# An antibody against the helix and loops of an Arm DNA-binding domain

A lysine projects from a short helix, its long, charged side chain standing out among small neighbours. It marks the site studied here on an Arm DNA-binding domain-containing protein from Gammaproteobacteria. The binder is an antibody Fv. All structures and outcomes below are computed predictions, plausible but never checked by measurement.

Target sequence: MQKSFRFTNSSIKALPANTDTKSTELEVSDTEVIGLKCLSGRTGNKRFLLRYTFHGTKKSISIGRFPEIDVGTARQIARRHKEAIALGNDPKAERDNYRAMPTLSEFFHLTYVPFIKRHKKS

Starting design: VH: EVQLVESGGGLVQPGGSLRLSCAASGFSLYDYPINWVRQAPGKGLEWVSWIFEEINISYYADSVKGRFTISRDNAKNSLSLQMNSLRDEDTAVYYCARENSELTYTGMDVWGQGTTVTVSS VL: DIQMTQSPSSVSASVGDRVTITCRASQGISKYLAWYQQKPGKAPKFLIYAASKLESGVPSRFSGSGSGTDFTLTISSLQPEDFATYYCLQLFSNRYTFGGGTKVEIK

A model of the two together, with the target as the first chain:
């Protein structure tokens, strides 16, 4: 099977389940958006991610599951990440920071209450 | 203009063989999943097989697996369905149909007009 | 393989009637469900994809609904050109399955 090709919704849908005992997922690469990958699991579930290099380190960031995220959408998201990388920002690091954000209650106390106190002047 | 044209139907005895062709114009068969679908007289539609040559994958219905083989004719932008060990129940109109690669959930959007196979002693 | 149970097998209807056709899959197929219209001696015509989206050129009186296992094709006001046989098709698995068909006949 060819592992690098122009992604279409038909080609991603048609990817077989991974039957290789040496790996957990079958990986294929898009020729249109460099770094965009699709991974097919043992049950044939498919997900997109972007593989990239940031300051000499190889990294990846998940994009979403097919078909909830289709090829067109996956490319849009991948291009947005590549824009961030080109501007010197690491999309994986930014996502990890958001996941460490406080609860809504903690957020109000850490950010909102101090913000109100600073912005009471006219 | 996007078109599919089947050919190669005819009369054949049980146990015999027949080769159907599906020729495309206006697009490359390589880029799309292509299906064979058949319809016995007075009966419903039955999916037979599909091939997606760009990723080198094909599948067959259990009723034809081991007897039918789908293959490409690169020189003619066409596909063939080789049918061996034919049975009376293989009597049908055979359609080839293209799946639309741009649809997330796919669908057979272009159909040929069909070719008739009659398996009779 | 995924079984597609289509009902009814036939319906007699008059011009202007609302016609409803159902398909039930033997397992979840998400939105991998298409509907086709076929007139005698003709190839099937693509009507609906992704369970509910109309193919270009299909009149708005046709609608589809459902996700998972239960799917419906509705013709809101039957027209003379709609007398045909209708098929659902699952495209979820790698081996596709048509429903048995529903013949819509003039009453």
């Amino acid at each position: 099977m060819q592992k690098s090709f122009r992604f279409t919704n038909s080609s991603i849908k048609a990817l077989p389940a991974n039957t290789d005992t040496k790996s957990t997922e079958l990986e294929v690469s898009d020729t249109e958006v460099i770094g965009l990958k699709c991974l097919s699991g043992r049950t044939g579930n498919k997900r997109f991610l972007l593989r990239y290099t940031f300051h000499g380190t190889k990294k990846s960031i998940s994009i979403g599951r097919f078909p909830e995220i289709d090829v067109g959408t996956a490319r849009q998201i991948a291009r947005r990440h590549k824009e961030a990388i080109a501007l010197g920002n690491d999309p994986k690091a930014e996502r990890d920071n958001y996941r460490a954000m406080p609860t809504l209650s903690e957020f109000f106390h850490l950010t909102y209450v101090p913000f109100i106190k600073r912005h009471k002047k006219s | 203009e996007v078109q599919l044209v089947e050919s190669g139907g005819g009369l054949v005895q049980p146990g015999g063989s027949l080769r159907l062709s599906c020729a495309a114009s206006g697009f490359s068969l390589y880029d799309y999943p292509i299906n064979w679908v058949r319809q016995a007289p007075g009966k419903g539609l039955e999916w037979v097989s599909w091939i997606f040559e760009e990723i080198n994958i094909s599948y067959y219905a259990d009723s034809v697996k081991g007897r039918f083989t789908i293959s490409r004719d690169n020189a003619k932008n066409s596909l063939s369905l080789q049918m061996n060990s034919l049975r009376d129940e293989d009597t049908a109109v055979y359609y080839c149909a293209r799946e639309n690669s741009e649809l997330t959930y796919t669908g057979m959007d272009v159909w040929g007009q069909g070719t008739t196979v009659t398996v009779s002693s | 393989d995924i079984q597609m149970t289509q009902s009814p097998s036939s319906v007699s209807a008059s011009v202007g009637d609302r016609v409803t056709i159902t398909c039930r899959a033997s397992q979840g197929i998400s939105k991998y469900l298409a509907w086709y219209q076929q007139k005698p001696g003709k190839a099937p015509k693509f009507l609906i994809y992704a369970a509910s989206k109309l193919e270009s050129g299909v009149p708005s009186r046709f609608s589809g609904s459902g996700s998972g296992t239960d799917f419906t094709l509705t013709i809101s006001s039957l027209q003379p050109e709609d007398f045909a046989t209708y098929y659902c098709l699952q495209l979820f698995s790698n081996r596709y399955t048509f429903g048995g068909g529903t013949k819509v006949e003039i009453k």

Numbering is sequential along each chain. Binder residues are marked HC (heavy chain) or LC (light chain), and unmarked residues, such as that lysine, K13, belong to the target. Its helix also presents N9, S10, S11 and A14, and is flanked by the N-terminal segment and a loop bearing F66, P67 and D70. Each mutant is built on and compared with the template, the best design so far.

## The helix and its flanking loops

Problem: What does LC Y32F, which removes a hydroxyl from CDR-L1, do to the design?

Solution: The predicted effect is positive, and the mutation enters the template. The tyrosine rests against K13, while phenylalanine keeps that contact and adds P67. A wholly nonpolar ring probably suits the proline and the lysine's hydrocarbon stem better.

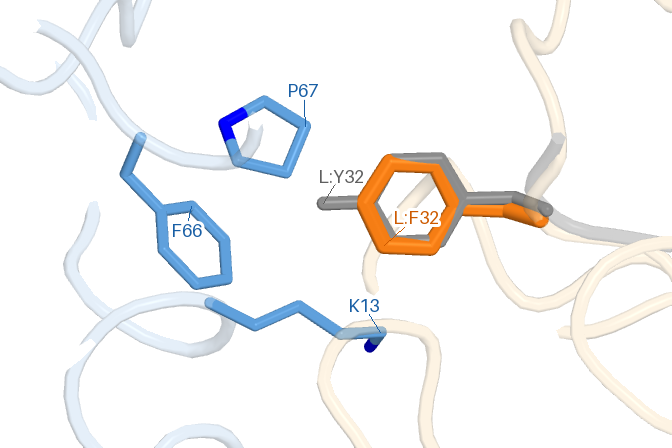
LC Y32F, with the old side chain in gray, the new one in orange and target K13, F66 and P67 in blue. Here and below, any dashes link polar atoms that lie close in one sampled model; the discussion ignores those that don't recur across predictions.

Problem: How does HC L103M/Y105M in CDR-H3 fare when combined with LC Y96E in CDR-L3?

Solution: This mutant is expected to be a much weaker binder, so the template stays. Beforehand, HC L103 grazes N9, HC Y105 lies against P67 and LC Y96 hydrogen-bonds to K13. Afterwards the antibody cannot be placed reliably. Losing the aromatic side chains may matter, but no single mutation can be blamed.

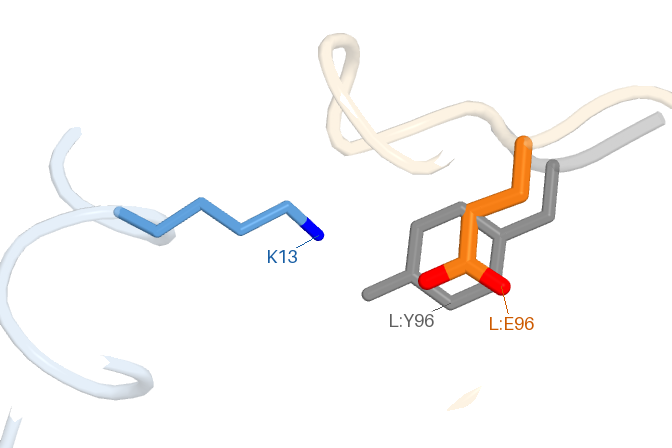
LC Y96E beside target K13.

Problem: What follows from HC F52S/N100Q/T104W, spanning CDR-H2 and CDR-H3?

Solution: The predicted effect is strongly negative, and the set is dropped. In the template, HC F52 covers S10 and S11, HC N100 brushes S10, and HC T104 fits against F66, P67 and D70, hydrogen-bonding to the aspartate. None of the replacements holds a consistent contact. The antibody shifts, bringing HC E53 to T8 and S10 while HC P33 loses S10 and HC I55 loses Q2 and S11. The mutations' individual shares are unknown.

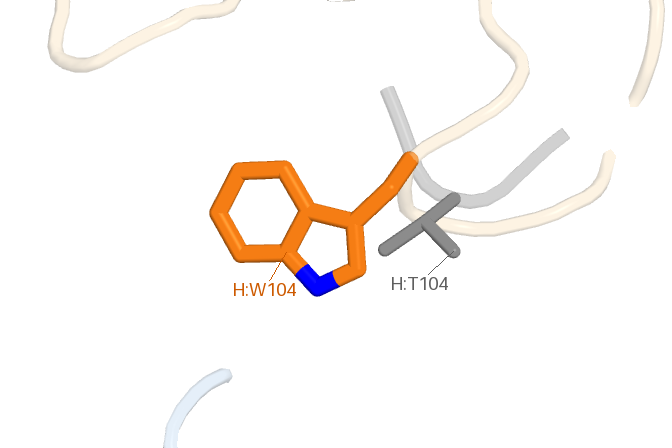
HC T104W, with the template overlaid on the mutant's pose.

Problem: HC E54A trims a CDR-H2 glutamate to alanine. Does that help or hurt?

Solution: A stronger binder is expected, and this becomes the template. Glutamate only skims Q2, F5 and R6, and alanine still skims Q2 and F5, so contacts explain little. Perhaps a charge near the nonpolar F5 costs more than the faint approach to R6 repays.

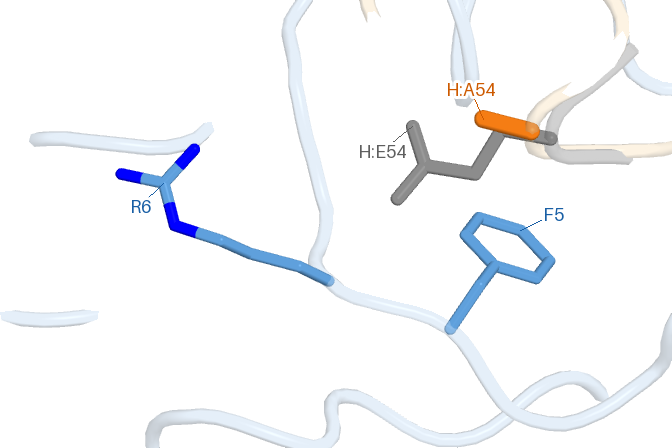
HC E54A near target F5 and R6.

Problem: What is the result of HC I55T/E99Q/N100Y, in CDR-H2 and CDR-H3?

Solution: A large negative effect is predicted, leaving the template unchanged. HC I55 had nestled against F5 and S11, its backbone hydrogen-bonded to that of Q2, while HC E99 lightly touched K13 and HC N100 brushed S10. The mutant has no dependable placement. A smaller nonpolar surface, a lost charge or added bulk could each contribute.

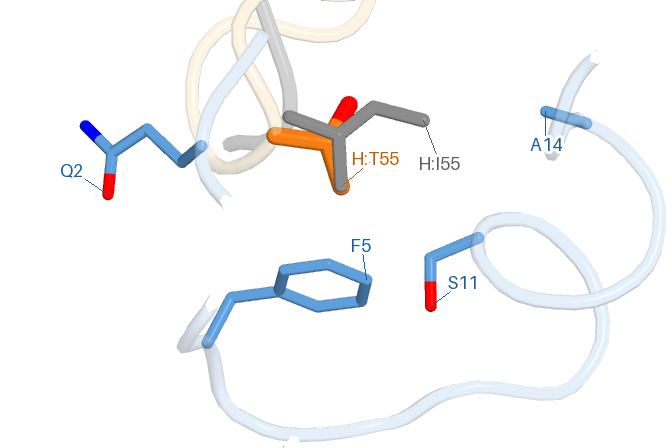
HC I55T among target Q2, F5, S11 and A14.

## Along the helix, from N9 to A14

Problem: LC Y96N puts a short amide in place of a CDR-L3 tyrosine. What happens?

Solution: The mutant is expected to be a weaker binder and is not kept. Tyrosine hydrogen-bonds to K13, which asparagine hardly reaches. The LC S93 backbone picks up a bond to K13, but HC S101 loses its bond to S10, and HC T106 comes away from S10 and K13. The position seems to need reach as well as polarity.

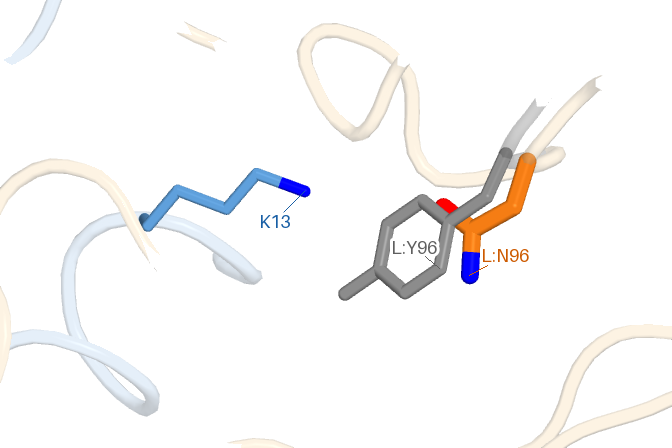
LC Y96N beside target K13.

Problem: HC L103I exchanges a CDR-H3 leucine for its isomer. How does the design respond?

Solution: The predicted effect is sharply negative, so leucine stays. Either residue merely grazes N9, and that contact cannot explain the result. Nearby, however, HC S101 loses its packing with T8 and its hydrogen bonds to N9 and S10, although HC E99 gains a salt bridge with K13. Branching closer to the backbone may reshape the loop.

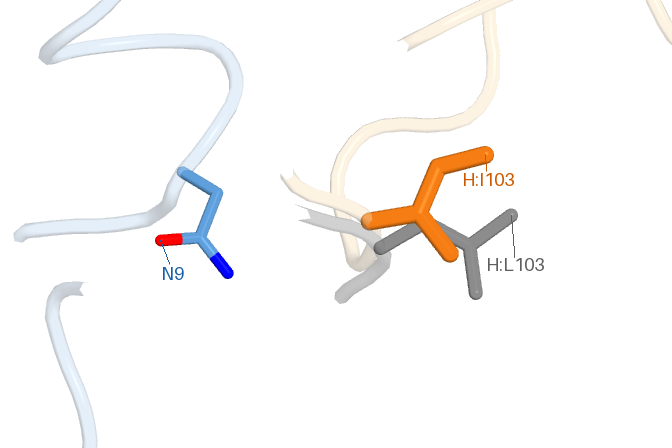
HC L103I near target N9.

Problem: What does an aromatic ring bring to CDR-H2 in HC I55Y?

Solution: Its predicted effect is negative, and isoleucine is retained. Tyrosine keeps F5 and S11, extends to M1, A14 and L15, and hydrogen-bonds to the S11 backbone, while HC Y30 gains a bond to Q2. Yet the backbone pairing with Q2 disappears, as do the HC L-chain-facing and N-terminal edge contacts of LC N94 with A14 and HC I57 with M1. The larger ring apparently wins contacts at the expense of the surrounding fit.

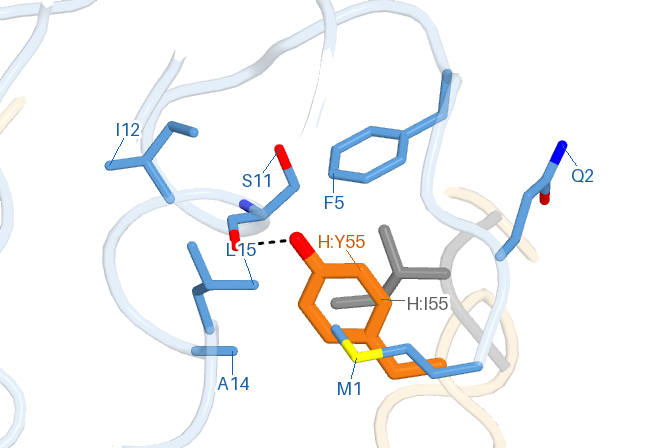
HC I55Y among target M1, Q2, F5, S11, A14 and L15.

Problem: How does LC L91K, which adds a positive charge to CDR-L3, compare with the template?

Solution: It is expected to be a far weaker binder and is set aside. The backbone hydrogen bond from this position to K13 survives. Elsewhere contacts rearrange: HC E102 pairs with R6 and LC N94 bonds to K13, but HC S101 loses its bond to S10 and HC T104 leaves P67. A positive charge so near K13 may unsettle the interface.

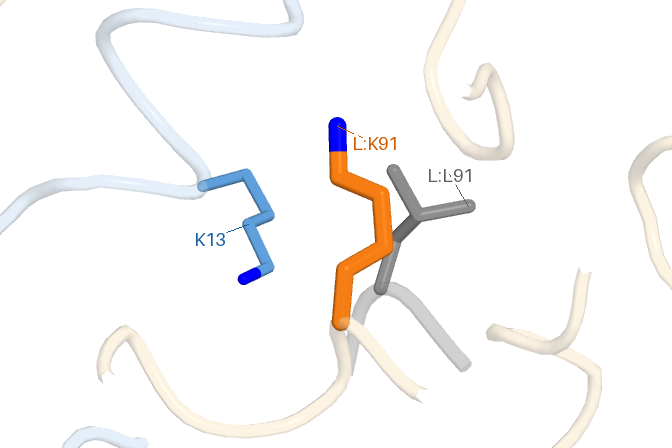
LC L91K beside target K13.

Problem: What is the effect of a lysine in CDR-H2, through HC I55K?

Solution: The predicted effect is strongly negative, and the template stands. Lysine retains F5 but gives up S11 and the backbone bond to Q2. HC F52 takes over from HC W50 at A14, while HC I57 loses M1 and HC T106 loses K13. Taken with the tyrosine result, this suggests a spot suited to a compact, nonpolar side chain.

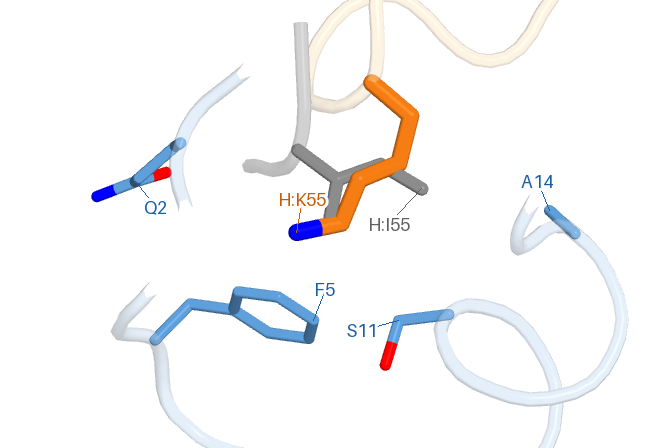
HC I55K among target Q2, F5, S11 and A14.

## The N-terminal segment and the P67 loop

Problem: HC N56K/I57L/S101D alters both CDR-H2 and CDR-H3. Which way does the prediction move?

Solution: A stronger binder is expected, and all three mutations join the template. HC K56 settles against M1 and Q2, which asparagine only brushed, and HC L57 preserves the contact with M1. HC D101 still meets T8 and has a backbone hydrogen bond to N9, though serine's bond to S10 is gone. HC E99 also forms a salt bridge with K13. Closer packing on the N-terminus may help, but the credit belongs to the set.

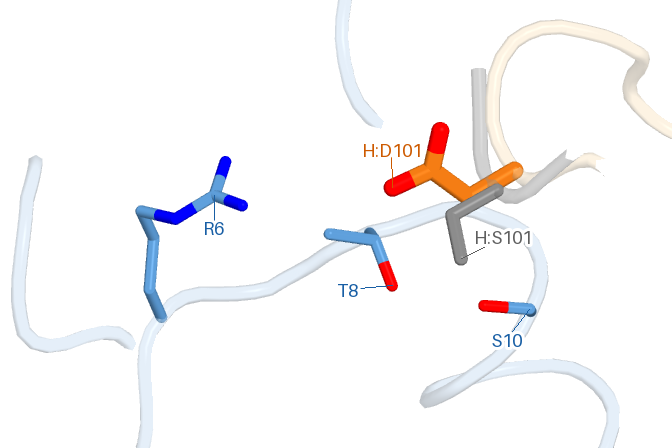
HC S101D near target R6, T8 and S10.

Problem: HC Y105Q replaces a CDR-H3 ring with a flexible amide. What results?

Solution: The predicted effect is large and negative, so tyrosine remains. Its ring lies against P67, whereas glutamine finds no lasting partner. HC D101 also loses its bond to N9, and HC T104 lets go of D70. Aromatic rings pack well against proline, and this pairing probably steadies the whole loop.

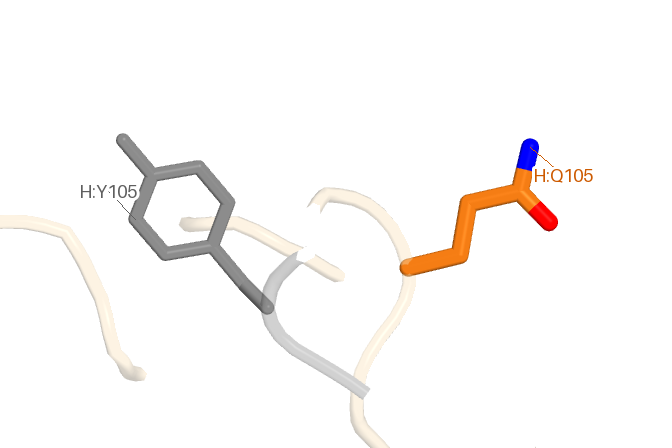
HC Y105Q, with the template superimposed on the mutant's pose.

Problem: What does a larger nonpolar side chain do in CDR-H2, as in HC A54L?

Solution: The predicted effect is roughly neutral, and the template keeps alanine. Leucine packs against F5, which alanine only skims, but HC T104 loses its hydrogen bond to D70. Gain and loss may cancel.

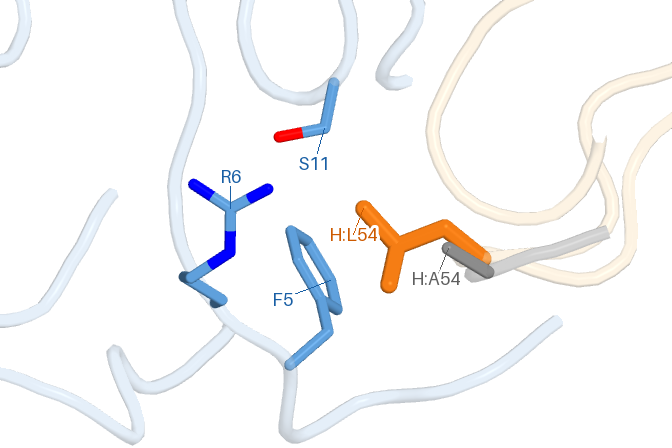
HC A54L near target F5, R6 and S11.

Problem: How does HC I55Q/D101G/Y105H, across CDR-H2 and CDR-H3, turn out?

Solution: This is expected to be a much weaker binder and is discarded. In the template, HC I55 engages Q2, F5 and S11, HC D101 engages T8 and N9, and HC Y105 covers P67. No trustworthy arrangement emerges for the mutant. The earlier sensitivity of HC I55 and HC Y105 makes both suspects, and glycine may loosen the loop, but the causes cannot be separated.

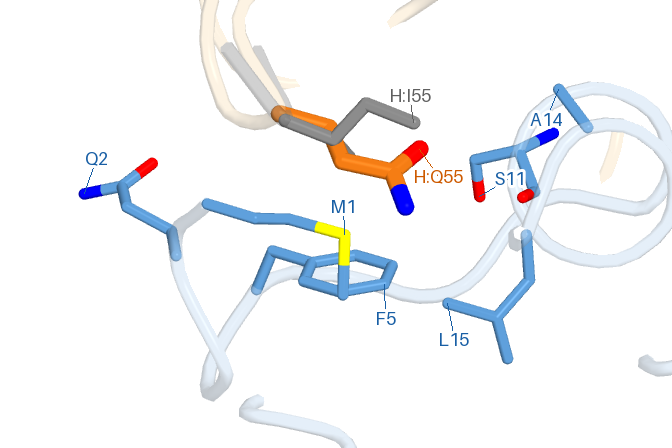
HC I55Q among target M1, Q2, F5, S11, A14 and L15.

Problem: HC T104F trades a CDR-H3 threonine for phenylalanine. What is the outcome?

Solution: A strongly negative effect is predicted, and threonine is kept. Phenylalanine touches P67, I69 and D70, but lacks threonine's contact with F66 and its hydrogen bond to D70. The HC D101 bond to N9 also goes. Since HC A54L loses the D70 bond with little net change, the ring's bulk probably matters beyond the missing hydroxyl.

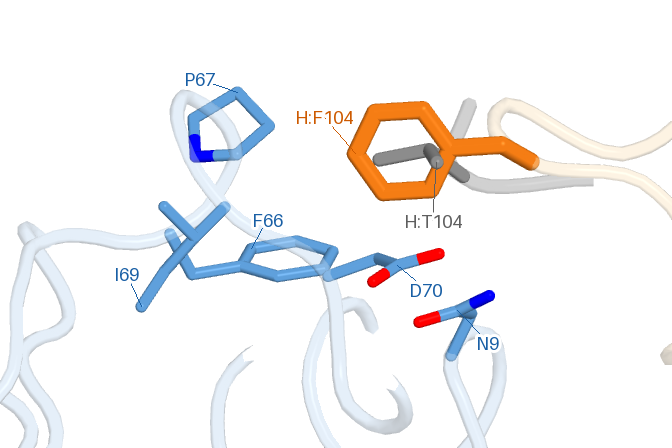
HC T104F among target N9, F66, P67, I69 and D70.

## The whole interface

The best design carries LC Y32F and HC E54A/N56K/I57L/S101D. It is expected to be a much stronger binder than the start, and its interface is modelled with confidence.

Final design: VH: EVQLVESGGGLVQPGGSLRLSCAASGFSLYDYPINWVRQAPGKGLEWVSWIFEAIKLSYYADSVKGRFTISRDNAKNSLSLQMNSLRDEDTAVYYCARENDELTYTGMDVWGQGTTVTVSS VL: DIQMTQSPSSVSASVGDRVTITCRASQGISKFLAWYQQKPGKAPKFLIYAASKLESGVPSRFSGSGSGTDFTLTISSLQPEDFATYYCLQLFSNRYTFGGGTKVEIK

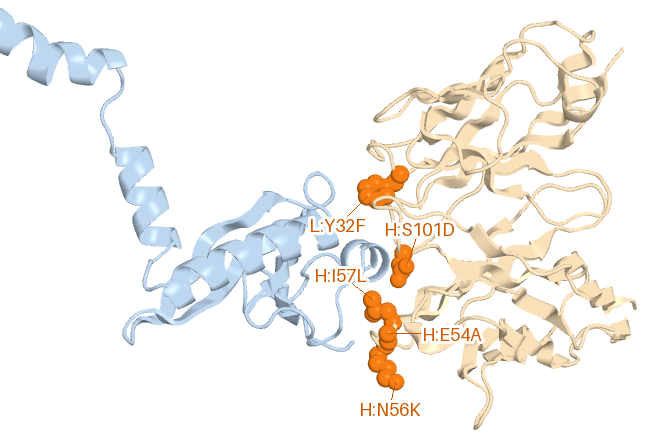
The final complex, with the target in pale blue, the binder in pale orange and side chains that differ from the start as orange spheres.

The predictions favor surrounding K13 with complementary chemistry: a nonpolar ring at LC F32, a long hydrogen-bonding side chain at LC Y96, the backbone of LC L91 and an acid at HC E99. HC P33, HC W50, HC F52, HC T106 and LC N94 cover more of the helix.

Toward the N-terminus, they favor compact, nonpolar HC I55, with alanine or leucine preferred over glutamate at HC position 54. HC K56, HC L57 and HC D101 are supported as a group. At the P67 loop, they favor small, polar HC T104 beside aromatic HC Y105.

They disfavor lysine at HC I55 or LC L91, bulky rings at HC I55 or HC T104, and amides in place of HC Y105 or LC Y96. They also favor keeping leucine at HC L103, where even isoleucine appears to disturb the hold of CDR-H3 on T8, N9 and S10.